# Designing a minibinder against a Lactobacillus polymorphic toxin type 50 domain-containing protein

Target sequence: MKTGKFDWNELNAEQYNKHVKGTPEFDNYAKGRKRPVSELIISPVETQALIDKYGKKRQNTDKQKVLFNHNSYIGLWADINGNYYPTKQGRIGYSKRGCHVTPQKPDYLK

Starting binder sequence: GEEEEEEEEEEATEAQRRENRAVFEYVVNGGSSPADEEFFKSAPPRTRKVVKRLAEHARKNPEYRRRLRRIIREQQ

Structure prediction before any mutation:
């Protein structure tokens, strides 16, 4: 018997899809934002691996964020003008329904 | 040796910067040189995916290409 209880470090599929170009979730999310949506280029399995590697266990505070630097590209960070820039940096965002990864502004633009 | 750990970290960071530069050079030049072709063929799948997405955007957006050229120049 499996439980329905979520793990804080479990990837939330809907939040992941909000950052995957070509999905309905991405399109709906983009409509409601003033800033262009940054785009993940990695699969759910690859995304979960990043969460497993960089995520925190035993942190029960929802809305917590964890910044990380990875060795390979994870996505395209979008600036306010809609220009996309490749990034190896990300942010894990936690909520009551699990977590997701958002591309972070790359250091070469800072 | 404790200096070896710092040198390894600097080399990894340098490798990451070199990859970023190669991507931007490819995208700005449209993949036209033999060096660009060799880079693309040898690149990891994630890097090839990035290059294809950015090249498409750069083809349509001269301002974006100009900004990438500035980034390349400032990284010297």
């Amino acid at each position: 018997m499996k439980t329905g209880k979520f793990d804080w470090n479990e990837l939330n599929a809907e939040q992941y899809n909000k950052h995957v170009k070509g999905t309905p979730e991405f399109d709906n999310y983009a409509k409601g934002r003033k800033r262009p949506v940054s785009e993940l280029i990695i699969s759910p399995v690859e995304t979960q691996a990043l969460i497993d590697k960089y995520g925190k266990k035993r942190q029960n505070t929802d809305k917590q964020k964890v910044l990380f630097n990875h060795n390979s590209y994870i996505g395209l960070w979008a600036d306010i003008n809609g220009n996309y820039y490749p990034t190896k940096q990300g942010r894990i965002g936690y909520s009551k329904r699990g977590c997701h990864v958002t591309p972070q502004k790359p250091d070469y633009l800072k | 040796g404790e200096e070896e750990e710092e040198e390894e970290e600097e080399e990894a960071t340098e490798a990451q910067r070199r990859e970023n530069r190669a991507v931007f050079e490819y995208v700005v030049n449209g993949g036209s040189s033999p060096a660009d072709e060799e880079f693309f063929k040898s690149a990891p799948p994630r890097t090839r995916k990035v290059v294809k997405r950015l090249a498409e955007h750069a083809r349509k957006n001269p301002e974006y290409r100009r900004r990438l050229r500035r980034i390349i120049r400032e990284q010297q």

All structures and outcomes described here come from computational prediction, and real binding may differ.

## H57K

H57K, in helix 3 of the binder, brings a large predicted loss relative to the starting design, which serves as the reference. The histidine forms a hydrogen bond with target N83. With lysine, the complex cannot be modelled reliably, so the new contacts are unknown. A flexible, charged chain may be a poor substitute for a compact polar ring here.

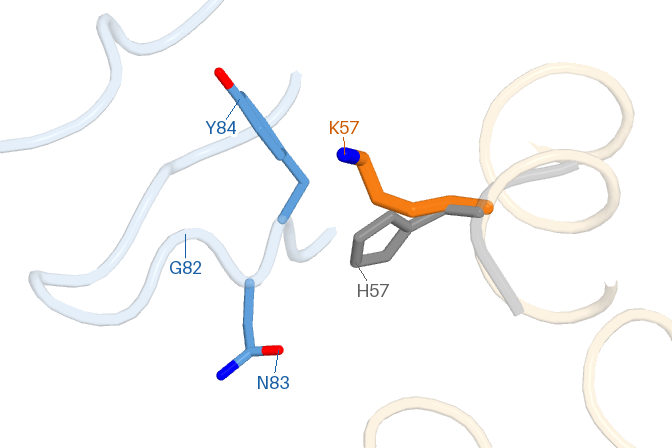
H57K beside target G82, N83 and Y84, with the old side chain in gray, the new one in orange and target residues in blue. These views use one predicted model apiece and draw its polar contacts as dashes; a bond that most other predictions lack is treated as absent in the text.

## R53K/R67H

The R53K/R67H variant is predicted to bind far more weakly. In the reference, R53 in helix 3 forms a salt bridge with target E39 and lies against target L76, while R67 in helix 4 rests on target Y85. No dependable binding arrangement emerges for the variant. Lysine keeps the charge but lacks arginine's reach and broad hydrogen-bonding group, which may matter, although the two substitutions are not separated.

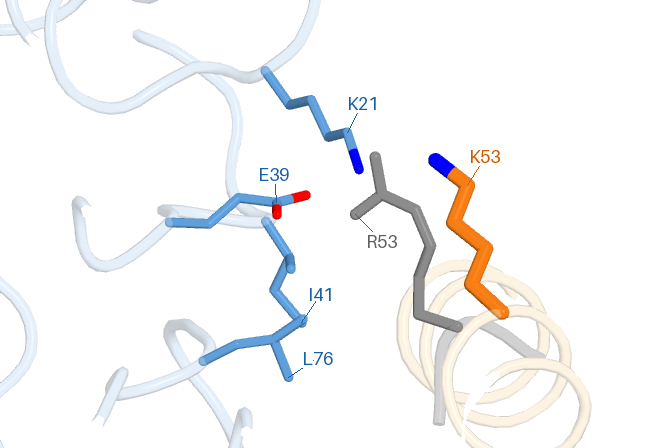
R53K near target K21, E39, I41 and L76, with the variant superimposed on the reference pose.

## F24M/H57K

Combining F24M with H57K is expected to reduce affinity sharply. F24, in helix 1, sets its ring against target P86 and Y108, and H57 supplies the hydrogen bond to target N83. The variant's placement is again uncertain. Because H57K alone causes a large predicted loss, this result says little about methionine at position 24.

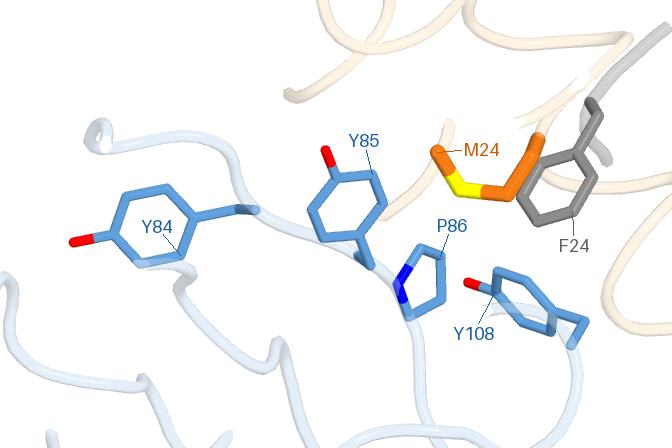
F24M near target Y84, Y85, P86 and Y108.

## N20A

N20A, in helix 1, is predicted to boost binding. The asparagine hydrogen-bonds to target Y73 and touches target Y108; alanine gives up the bond but stays against Y108. Neighbouring contacts rearrange: binder T13 reaches Y108, binder F24 trades Y108 for target Y85, and binder V23 leaves Y73.

Alanine favors helices and has no polar side-chain group to strip of water, which may outweigh the lost hydrogen bond. This variant becomes the reference.

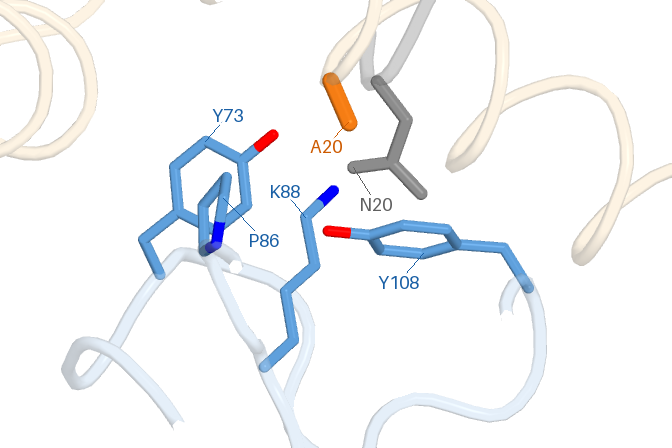
N20A among target Y73, P86, K88 and Y108.

## Q16D/L54M

A large predicted gain follows from Q16D/L54M. In helix 1, Q16 only grazes the target, whereas aspartate forms a salt bridge with target K88. In helix 3, L54 contacts target L76, and the longer, more flexible methionine spans both L76 and P86. Binder H57 also gains a hydrogen bond to target E39, and an unfavorable approach between binder R53 and target K21, both positive, is relieved.

Better charge pairing and fuller nonpolar packing are both plausible causes, but neither substitution is tested alone. Both are carried forward with N20A as the new reference.

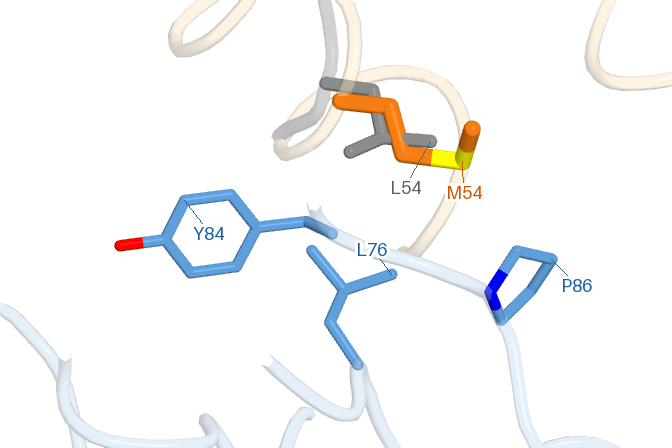
L54M beside target L76, Y84 and P86.

## F24R

F24R is predicted to destabilize the complex greatly. In the current reference, the phenylalanine nestles against target Y85, P86 and Y108. Arginine merely brushes the tyrosines and loses the proline. This ring-lined patch probably needs a flat, nonpolar partner and offers little compensation for burying a charge.

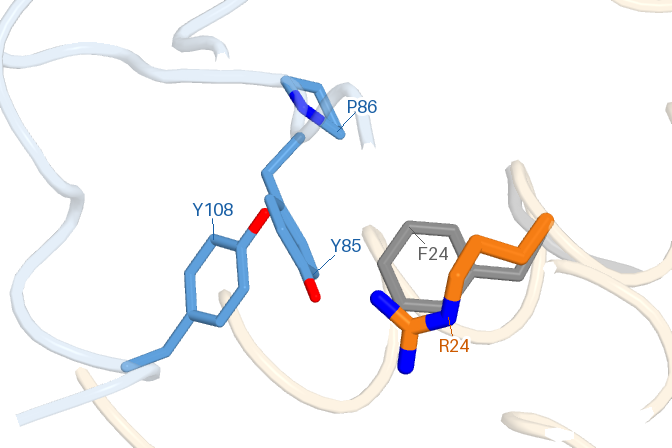
F24R facing target Y85, P86 and Y108.

## E63A/Y64Q

E63A/Y64Q, in helix 4, is predicted to diminish binding. Position 63 has no persistent target contact with either side chain. Y64 lies against target N83 and Y84 and hydrogen-bonds to the Y84 backbone. Glutamine preserves that bond and the N83 contact but loses the packing against Y84, making position 64 the likelier cause.

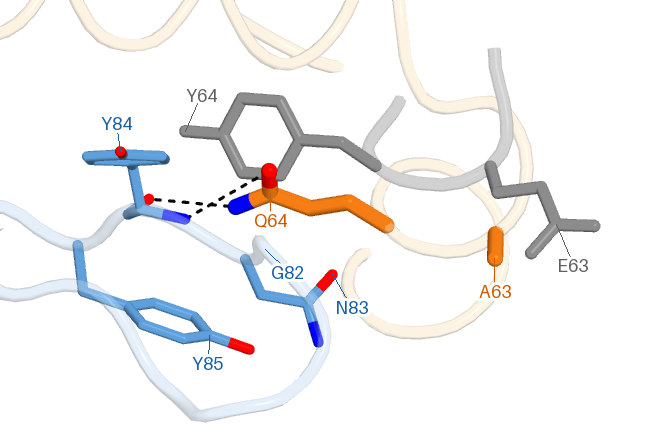
Y64Q and E63A near target G82, N83, Y84 and Y85.

## Y64Q

On its own, Y64Q also produces a predicted loss. Again the hydrogen bond to the target Y84 backbone survives while packing against that residue disappears, and binder R67 loses touch with target N83. The tyrosine therefore seems valuable for its broad aromatic surface, which a hydrogen bond alone does not replace.

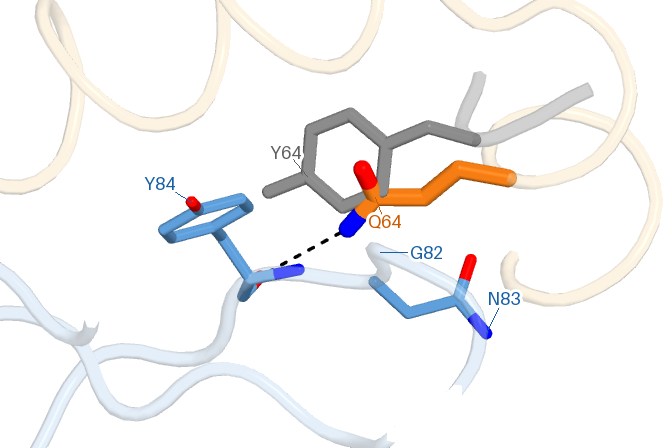
Y64Q beside target G82, N83 and Y84.

## E63A

E63A alone leaves predicted binding essentially unchanged. The glutamate has no lasting contact with the target, and alanine only skims target N83. Together, the single variants assign the double variant's predicted loss to Y64Q. The reference keeps E63.

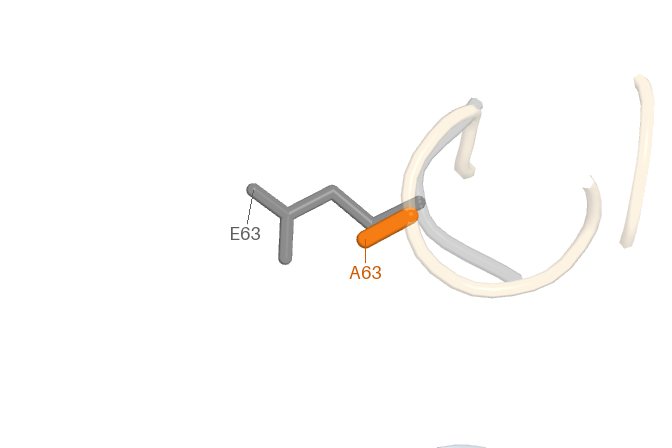
E63A, with no target residue close enough to be shown.

## D16Y/R53T

With D16Y/R53T, the binder is predicted to bind much more weakly. Tyrosine at position 16 touches target K88, P106 and Y108 and hydrogen-bonds to Q89 and the K88 backbone, but the salt bridge to K88 is gone. Threonine at position 53 contacts target L76 but gives up the salt bridge to target E39. Binder T13 also loses its contacts with target D107 and Y108.

The added contacts apparently cannot make up for the lost charge pairs, though each substitution's share is unknown.

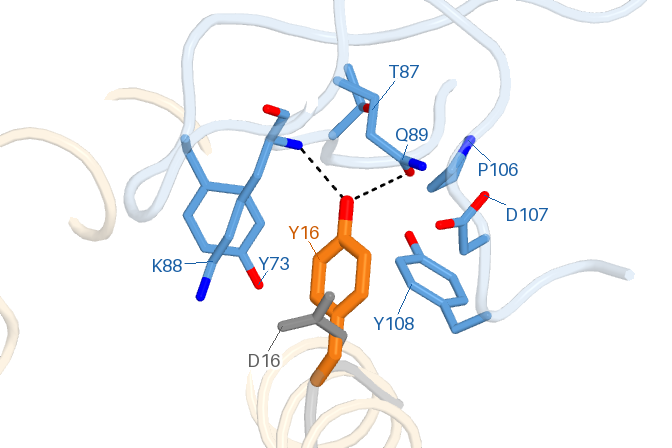
D16Y near target Y73, K88, Q89, P106 and Y108.

## E3D/R67A

E3D/R67A has no appreciable effect on predicted affinity. Position 3, in helix 1, makes no sustained target contact with either acid. R67 rests against target N83, which alanine scarcely reaches, so that contact appears dispensable. Neither substitution is carried forward.

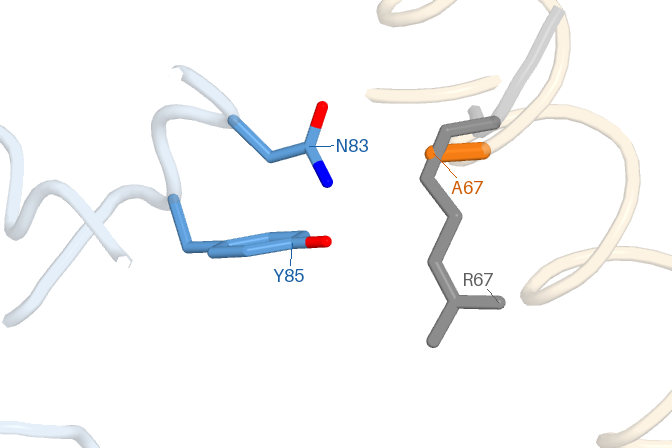
R67A near target N83 and Y85.

## E19R/Y64V

The E19R/Y64V variant suffers a large predicted loss. In the reference, E19 in helix 1 lies on target Y73 and forms a salt bridge with target K88. The variant has no reliable modelled arrangement, so any explanation is tentative. Arginine would bring a positive charge toward K88, and valine would remove the aromatic ring that Y64Q suggests is useful. Either or both could be responsible.

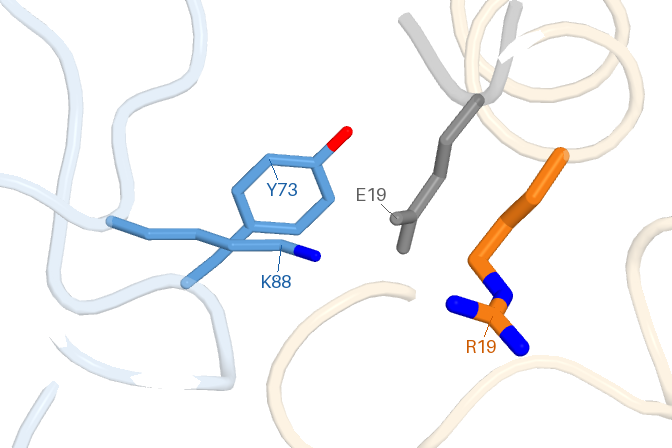
E19R near target Y73 and K88, with the variant superimposed on the reference pose.

## E19Y/A20Y

E19Y/A20Y is expected to reduce affinity severely. It removes the charge that binder E19 pairs with target K88 and puts a large ring where binder A20 meets target Y108. The prediction cannot place this variant with confidence. Crowding and the missing salt bridge are both possible causes.

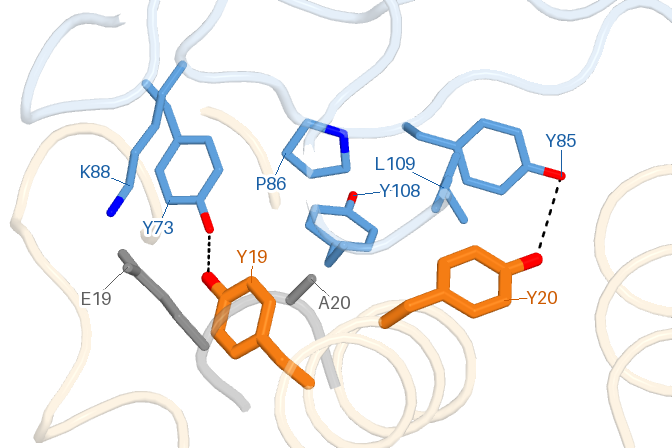
A20Y and E19Y near target Y73, P86, K88 and Y108.

## R17E/A20K

R17E/A20K, in helix 1, is predicted to diminish binding substantially. R17 lies along target Y108 and hydrogen-bonds to its backbone, whereas glutamate makes no stable contact. Lysine at position 20 still touches Y108, but the binder shifts: its T13 leaves target D107 and Y108, and its F24 leaves target Y85. Losing the arginine anchor, accommodating a long lysine, or both may unseat the helix.

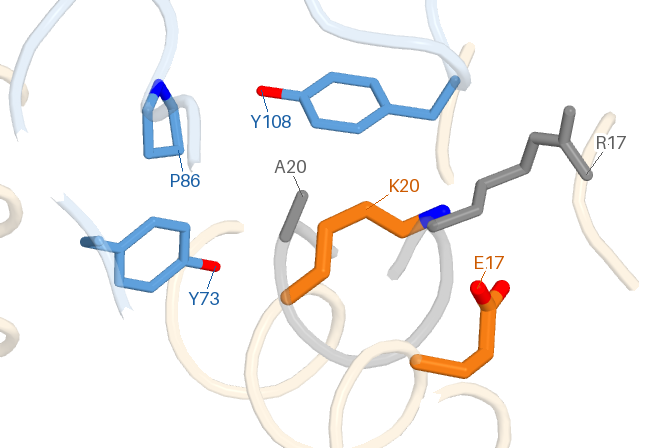
A20K and R17E near target Y73, P86 and Y108.

## D16F/R46K

For D16F/R46K, the result is a large predicted loss. Phenylalanine spreads across target Y73, T87, K88, P106 and Y108 but cannot form the salt bridge to K88. As in the D16Y variant, binder T13 loses its contacts with target D107 and Y108.

In helix 3, lysine retains binder R46's salt bridge to target E46 and its packing against target I41, I42 and Y73. It loses the hydrogen bonds to target S72 and the Y73 backbone, presumably because its single amino group cannot bridge as many partners as arginine's guanidinium. Either substitution could account for the outcome.

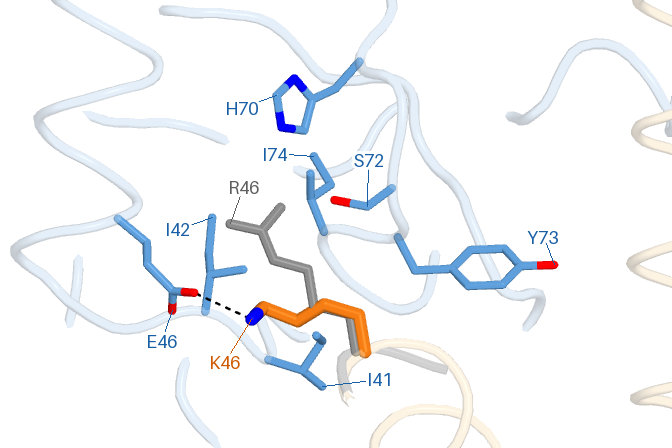
R46K among target I41, I42, E46, S72 and Y73.

## K52R

K52R leaves the predicted stability of the complex about the same. Although position 52 belongs to helix 3, neither side chain consistently contacts the target, which probably explains the tolerance. The reference keeps K52.

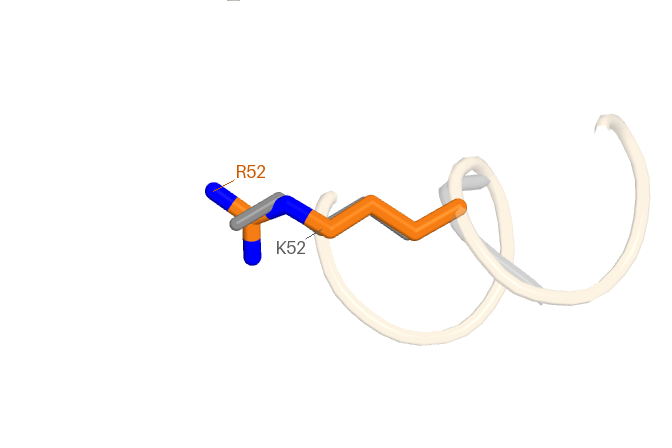
K52R, with no target residue near enough to appear.

## The final design

The best design is Q16D/N20A/L54M. It is predicted to bind far more tightly than the starting design, and its interface is modelled with confidence.

Final binder sequence: GEEEEEEEEEEATEADRREARAVFEYVVNGGSSPADEEFFKSAPPRTRKVVKRMAEHARKNPEYRRRLRRIIREQQ

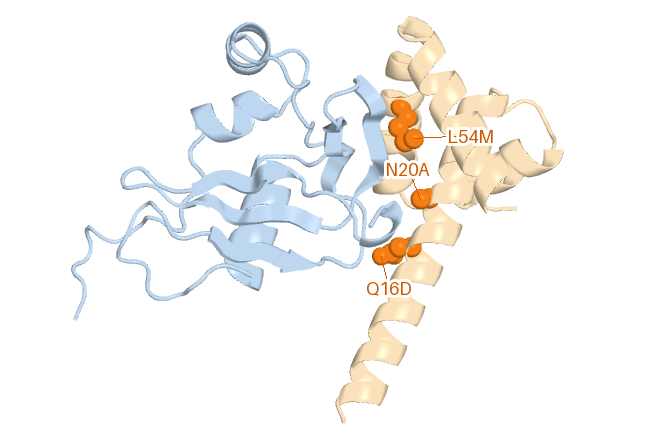
The final complex, with the target in pale blue, the binder in pale orange and the side chains that differ from the start as orange spheres.

## What this target wants from a binder

The predictions favor a nonpolar centre bordered by matched charges. Binder F24 covers target Y85, P86 and Y108, binder V50 and M54 cover target L76 and P86, and binder Y64 lies along target N83 and Y84. Single substitutions support aromatic rings at 24 and 64, a small alanine at 20, and histidine over lysine at 57.

Around this centre, the predictions favor acidic D16 and E19 facing target K88. They also favor arginines at 17, 46 and 53, which respectively engage the target's Y108 backbone, its E46, S72 and Y73, and its E39. These preferences, like that for M54, are less certain because they come from paired substitutions.

The changes to avoid are replacing those aromatic rings with polar or charged chains and, more tentatively, enlarging position 20, trading salt bridges for extra packing, or exchanging R46 or R53 for lysine. Binder positions 3, 52, 63 and 67 tolerate the substitutions E3D, K52R, E63A and R67A, but with no predicted gain.